# Tuning a minibinder against a TetR-family regulator

Target, a TetR-family transcriptional regulator from Bacteroidota: MEKVKRNRAQTTQRIIDAFEVILAERGLQHVGVNRVAEQAGVSKVLIYRYFGGLNGLIDYYIKMGKIYPDFPPALLEQIRPENETELGRLWYRQVTQLFRQFRANQAARELLKANVIEHDPTAEAASQSQDQEIQRLVSQLSFVKGTDVEAVSAVVLGAMSYLTLLADNNRTLVGIDLRSESGWKRIEQAIELIYSTLSQTVSHTDGSRFSPAHSAVLDGHWK

Starting minibinder, 65 residues: GEEEEAFLAKGDKIFEEAAAEIGMSPELSAVIGEFFQAFGPEGGDYDKVLEELKQTLEDFKESQQ

Structure prediction before any mutation:
């Protein structure tokens, strides 16, 4: 029992490692079950058994917590902000950490590239999986109502995605050097300003906005 | 072990034959994935599973005609 469980975990890791290498080196368009199986030294049958095929493997990779964080309930209680200042800090820290991960991880950047540029069915499936993760993260970090955090987050994530891809092409924007730590520090400070301002808007419209939805109904009915 | 390795090798050959005859499409990939996920992590009699796979692929081929 333990040996069988350990063997599947080892085989799963070999498949994921092979997938990540192929993705980083060749892009999403060149990932296939055959190529992953050959790279991992495993049968295609195991990829179908473990993941249901290529799209299931892609979905698993996106959702395994390597790119997009997972906030179990205990951690959510530890990071829950108590005021507007803490809320703003939480939001900008999450955005900046996410894009530091993209900058450090070529496979993640290839997923981002496919999401923006590629039109094939594999890219569409990967885009849906990534959007599901982004929606999950935004919903986990939305502690107050009355501000369109989803739309603001879409704008910020779009901008940061564009900047990340520009940096991969060794380009500048508005004279900011996206290859340098000092350039990225300026970008991250701008993200801090955006989310600080947003969180202060919450304070000015309703001082009780840090009272989360308290109805027994999960759809967020206010009493 | 040796029996599992033989099963995996036969499965790979069945995939190669299906891809050559039908073409590997998203629909075929989904049918294969659903088959092996319903089968479970270890399954039972490998020869029976391979025969059921062949039948599943044959049924899919007929549904495309």
């Amino acid at each position: 029992m333990e040996k069988v469980k350990r063997n599947r975990a080892q085989t799963t890791q070999r498949i994921i490692d092979a997938f990540e290498v192929i993705l980083a080196e060749r892009g999403l368009q060149h990932v296939g079950v055959n190529r992953v199986a050959e790279q991992a030294g495993v049968s295609k049958v195991l990829i179908y058994r473990y993941f249901g095929g290529l799209n299931g493997l892609i979905d698993y990779y996106i959702k395994m917590g390597k790119i997009y964080p997972d906030f179990p309930p205990a951690l959510l209680e530890q990071i829950r902000p108590e005021n507007e200042t803490e809320l703003g800090r939480l939001w900008y820290r999450q955005v900046t950490q996410l894009f530091r991960q993209f900058r450090a991880n070529q496979a993640a950047r290839e997923l981002l590239k496919a999401n923006v540029i590629e039109h094939d069915p594999t890219a569409e499936a990967a885009s849906q999986s990534q959007d599901q993760e982004i929606q999950r993260l935004v919903s986990q970090l939305s502690f107050v109502k009355g501000t369109d955090v989803e739309a603001v987050s879409a704008v910020v994530l779009g901008a940061m995605s564009y900047l990340t891809l520009l940096a991969d092409n060794n380009r500048t924007l508005v004279g900011i050097d996206l290859r340098s730590e000092s350039g990225w520090k300026r970008i991250e400070q701008a993200i801090e300003l955006i989310y600080s301002t947003l969180s202060q808007t919450v304070s000015h419209t309703d001082g009780s906005r840090f009272s989360p939805a308290h109805s027994a109904v999960l759809d967020g009915h206010w009493k | 072990g040796e029996e599992e390795e033989a099963f995996l090798a036969k499965g790979d050959k069945i995939f190669e034959e299906a891809a050559a005859e039908i073409g590997m499409s998203p629909e075929l990939s989904a049918v294969i994935g659903e088959f092996f996920q319903a089968f479970g992590p270890e399954g039972g009699d490998y020869d029976k599973v391979l025969e059921e796979l062949k039948q599943t692929l044959e049924d899919f081929k007929e549904s495309q005609q």

The site centres on the target's mostly helical stretch from Ser43 to Gly52. The binder's first helix lies against target Ser43, Lys44, Val45, Leu46 and Tyr48. Its second helix meets target Val45, Tyr48, Arg49 and Gly52, and the following loop also reaches Arg49. All structures and binding effects here are computed, not measured.

Each design modifies the baseline, the best sequence so far.

## Gly33→Lys/Phe39→Trp

Problem: Would the binder bind better or worse after Gly33→Lys/Phe39→Trp?

Solution: Worse, by prediction. Binder Gly33, in the second helix, grazes target Tyr48 and Gly52, while loop residue Phe39 brushes target Arg49. The variant cannot be placed reliably. Added bulk may interfere, but this design does not separate the mutations.

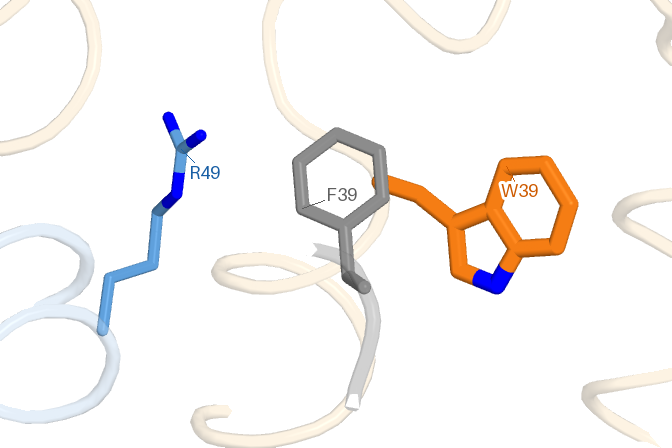
Phe39→Trp overlaid on the baseline pose near target Arg49, with the old side chain gray, the new orange and target residues blue. Each close-up shows one of several predicted models, with close polar atoms joined by dashes; some don't hold up in repeat predictions, and the text doesn't count them.

## Asp12→Ser

Problem: Is Asp12→Ser expected to increase affinity for the target?

Solution: No; a decrease is expected. In the binder's first helix, Asp12 hydrogen-bonds to target Ser43 and the Lys44 backbone. Serine's contacts are uncertain, but a short, neutral side chain may replace that carboxylate poorly.

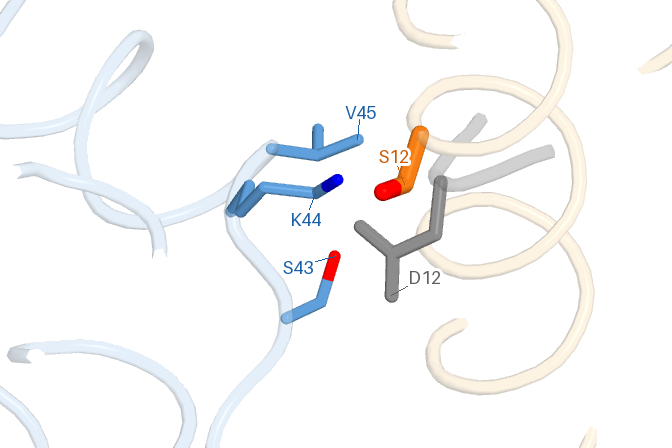
Asp12→Ser overlaid on the baseline pose, with target Ser43, Lys44 and Val45.

## Phe15→Met/Phe36→Ser

Problem: Should Phe15→Met/Phe36→Ser be considered a gain-of-binding variant?

Solution: No, it is predicted to lose binding. These phenylalanines, one from each binder helix, both rest against target Val45 and Tyr48. No dependable pose emerges without them. Lost hydrophobic packing is a plausible cause, though each mutation's share is unknown.

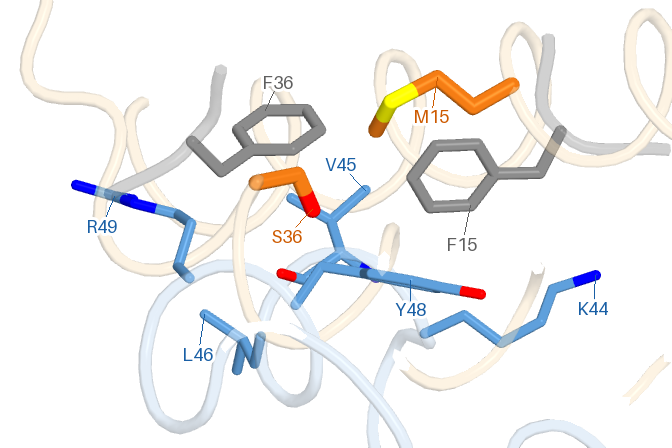
Phe15→Met/Phe36→Ser overlaid on the baseline pose, with target Lys44, Val45, Tyr48 and Arg49.

## Leu8→Phe/Asp12→Glu

Problem: What would you expect Leu8→Phe/Asp12→Glu to do to binding, if anything?

Solution: Probably weaken it, the prediction says. Binder Leu8, in the first helix, nestles against target Ser43, Val45 and Leu46, beside binder Asp12's hydrogen bonds. Larger side chains may spoil this fit, although the new arrangement is unresolved.

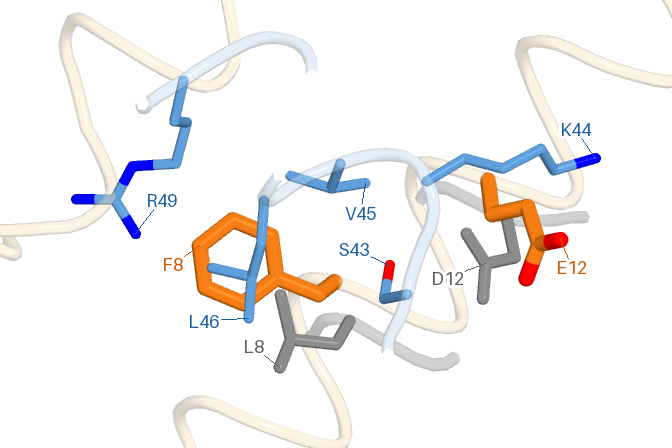
Leu8→Phe/Asp12→Glu overlaid on the baseline pose, with target Ser43, Lys44, Val45 and Leu46.

## Phe39→Leu

Problem: Would binding be better or worse after Phe39→Leu?

Solution: Better, as modelled, and this design becomes the baseline. Binder Phe39 only skims target Arg49, leucine makes no lasting target contact, and binder Gly40 loses its backbone hydrogen bond to Arg49. These contacts do not explain the gain.

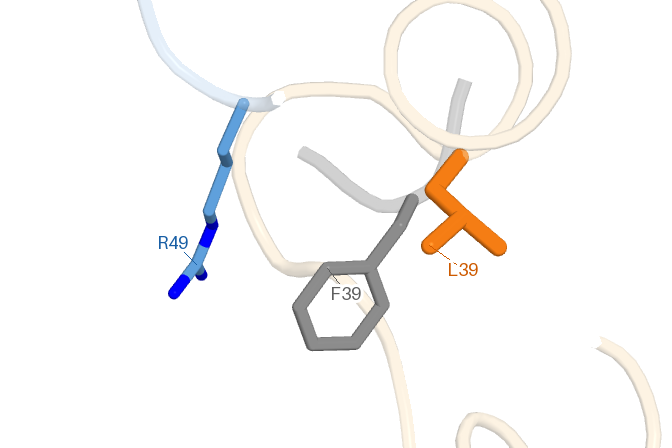
Phe39→Leu beside target Arg49.

## Glu16→Asp

Problem: Is Glu16→Asp expected to increase affinity?

Solution: Yes, an increase is expected, and the mutation joins the baseline. Either acid at this first-helix position forms a salt bridge with target Lys44. The shorter aspartate may hold that pairing with less flexibility to give up. Binder Gly40 also regains its hydrogen bond to target Arg49.

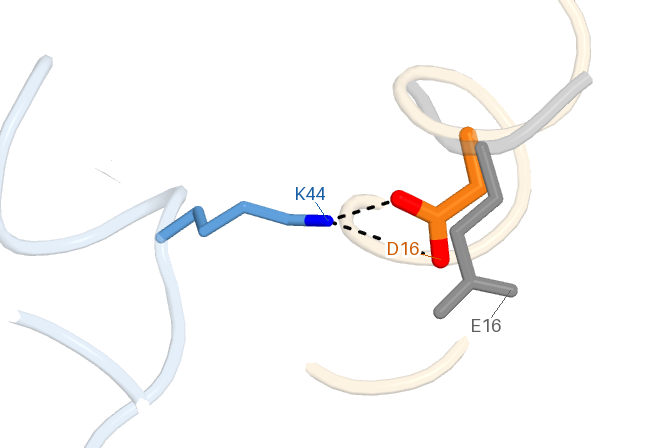
Glu16→Asp beside target Lys44.

## Phe36→Glu

Problem: Does Phe36→Glu count as a gain-of-binding variant?

Solution: No, a large loss is predicted. Binder Phe36 lies across target Val45, Tyr48 and Arg49, whereas the glutamate variant finds no convincing pose. Burying a charge on this largely nonpolar patch probably costs more than the nearby arginine could repay.

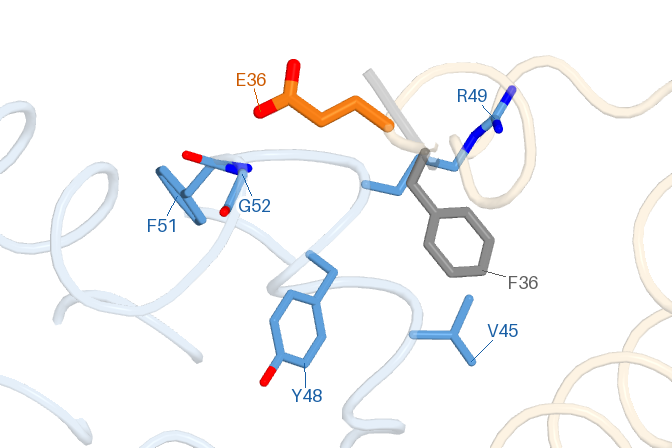
Phe36→Glu overlaid on the baseline pose, with target Val45, Tyr48 and Arg49.

## Gln37→Glu

Problem: What should Gln37→Glu do to the strength of binding?

Solution: It is expected to weaken it greatly. In this baseline, binder Gln37 reaches from the second helix to touch target Gly52 and hydrogen-bond to the backbone of Tyr48 and Arg49. Glutamate keeps no stable contact, and binder Gly40's hydrogen bond disappears. Glutamine's amide can donate to backbone carbonyls while a carboxylate cannot, which may explain the difference.

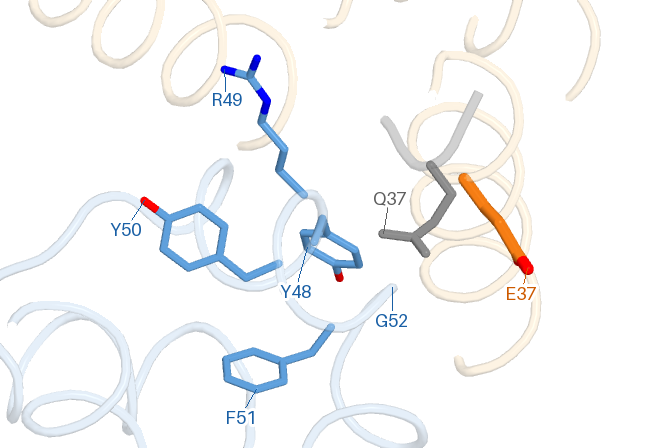
Gln37→Glu beside target Tyr48, Arg49 and Gly52.

## Gly33→Asp

Problem: Would the binder bind better or worse after Gly33→Asp?

Solution: Far worse, by prediction. Like glycine, aspartate grazes target Tyr48 and Gly52, and it also brushes Gly53 and Leu54. Binder Phe7 gains packing against target Arg49, but binder Ser29 loses its hydrogen bond to target Tyr48, and binder Gln37 loses its hold on target Arg49 and Gly52. A side chain here may keep the second helix from seating closely, consistent with the earlier lysine design.

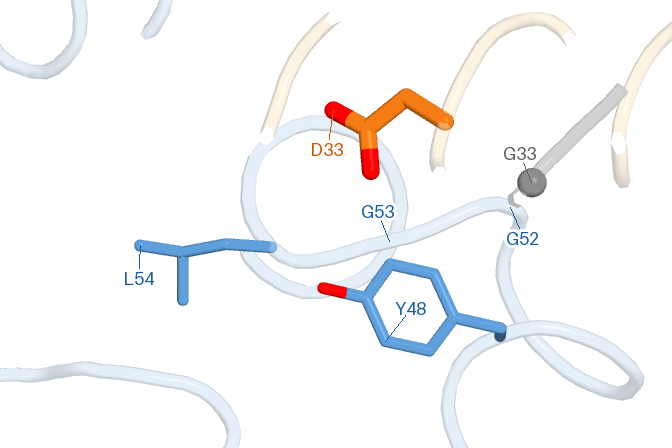
Gly33→Asp beside target Tyr48, Gly52, Gly53 and Leu54.

## Phe36→Tyr

Problem: Is Phe36→Tyr expected to raise affinity?

Solution: No; a decrease is expected. Tyrosine still covers target Val45, Tyr48 and Arg49, but binder Gln37 loses its hydrogen bond to the Arg49 backbone. Together with the serine and glutamate designs, this suggests that added polarity suits the position poorly.

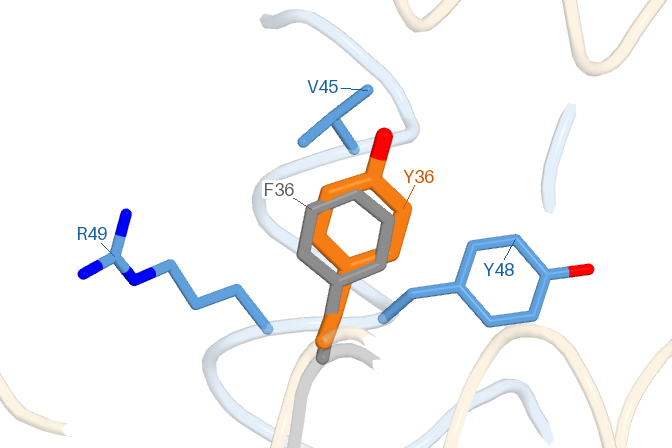
Phe36→Tyr beside target Val45, Tyr48 and Arg49.

## Gln37→His

Problem: Should Gln37→His be considered a gain-of-binding variant?

Solution: No, computed binding falls sharply. Glutamine's bonds to the target backbone give way to no persistent contact, and binder Gly40 again releases target Arg49. Histidine can donate hydrogen bonds, so glutamine's reach and shape probably matter too.

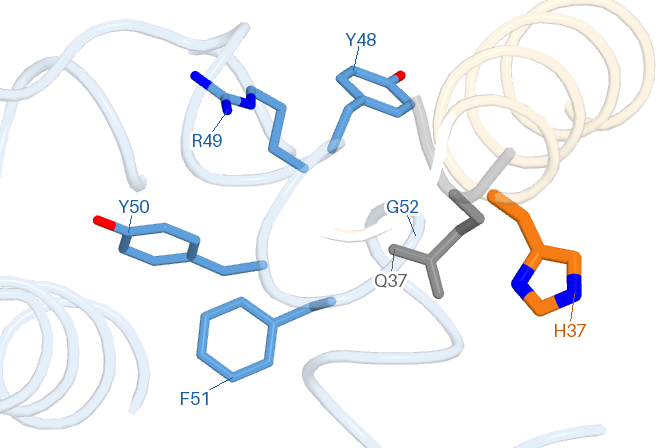
Gln37→His beside target Tyr48, Arg49 and Gly52.

## Ser29→Trp/Glu42→Asp

Problem: What would you expect Ser29→Trp/Glu42→Asp to do to binding?

Solution: The prediction is much weaker binding. In the binder's second helix, tryptophan trades serine's hydrogen bond to target Tyr48 for packing against it. Either acid at binder loop position 42 merely brushes target Arg49, while binder Gln37 and Gly40 lose their hydrogen bonds to that residue. The bulky ring may shift the helix, but neither mutation is tested alone.

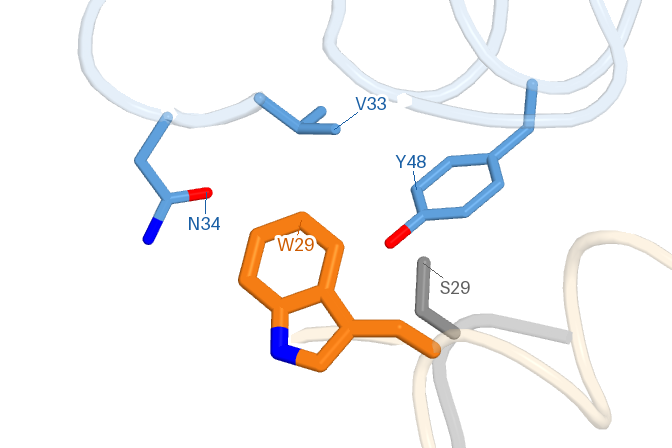
Ser29→Trp beside target Val33, Asn34 and Tyr48.

## Asp16→Gln

Problem: Would binding be better or worse after Asp16→Gln?

Solution: Far worse, as modelled. Neutral glutamine cannot reproduce binder Asp16's salt bridge with target Lys44, and the variant's placement is uncertain. The negative charge appears important.

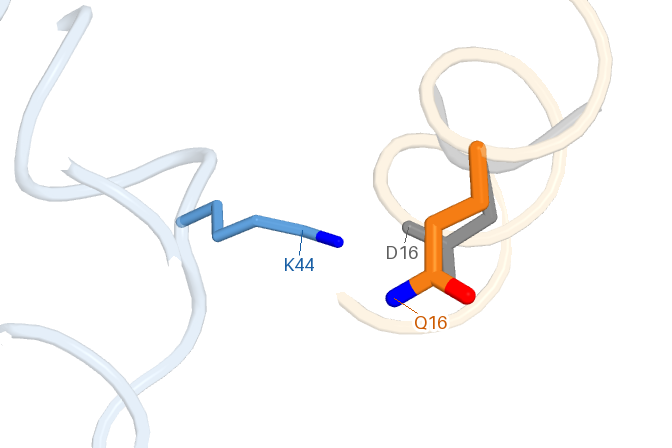
Asp16→Gln overlaid on the baseline pose, with target Lys44.

## Asp16→Arg

Problem: Is Asp16→Arg expected to increase affinity?

Solution: No; a large decrease is expected. Reversing the charge removes the salt bridge and may repel target Lys44, though there is no trustworthy pose to confirm this.

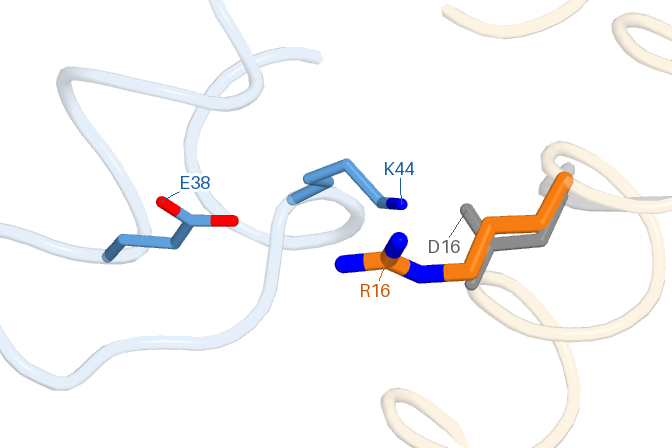
Asp16→Arg overlaid on the baseline pose, with target Glu38 and Lys44.

## Phe15→Leu/Gly40→Pro

Problem: Does Phe15→Leu/Gly40→Pro count as a gain-of-binding variant?

Solution: Yes, a large gain is predicted, and both mutations enter the baseline. Binder Leu15 still meets target Lys44 and Tyr48 but no longer Val45, while binder Pro40 keeps the backbone hydrogen bond to target Arg49. Binder Pro26 gains contact with target Pro121, whereas binder Ser29 and Gln37 lose hydrogen bonds to target Tyr48 and Arg49, respectively. Proline may stiffen the loop and leucine may let the helices settle differently, but their contributions cannot be separated.

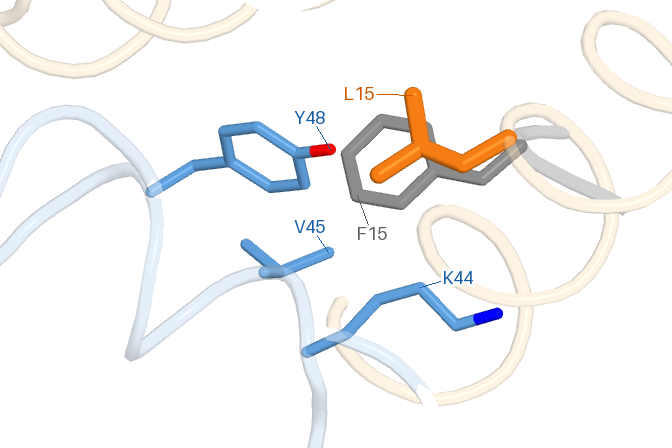
Phe15→Leu beside target Lys44, Val45 and Tyr48.

## Phe15→Leu/Glu16→Asp/Phe39→Leu/Gly40→Pro

The best design overall, predicted to bind far better than the start: GEEEEAFLAKGDKILDEAAAEIGMSPELSAVIGEFFQALPPEGGDYDKVLEELKQTLEDFKESQQ

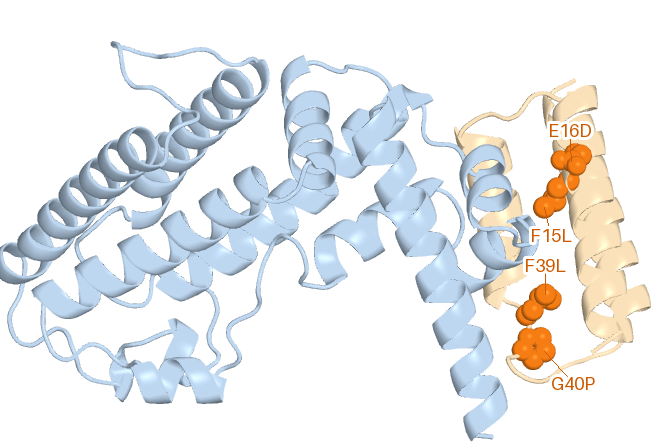
The whole final complex, with the target pale blue, the binder pale orange and side chains that differ from the start as orange spheres.

## What this target wants

The predictions favor nonpolar packing flanked by well-placed polar groups. Binder Leu8, Leu15, Ile32 and Phe36 cover the surface around target Val45 and Tyr48, with phenylalanine preferred over more polar residues at 36. Binder Asp12 supplies hydrogen bonds around target Ser43. An acid at binder position 16, preferably aspartate, pairs with target Lys44, and binder Gln37 sits against target Gly52.

In the binder's loop, the predictions favor Leu39 and, alongside the first helix's Leu15, a proline at 40 whose backbone engages target Arg49. They disfavor a neutral or positive residue at binder position 16, serine at 12, glutamate or histidine at 37, and a charged side chain in place of Gly33.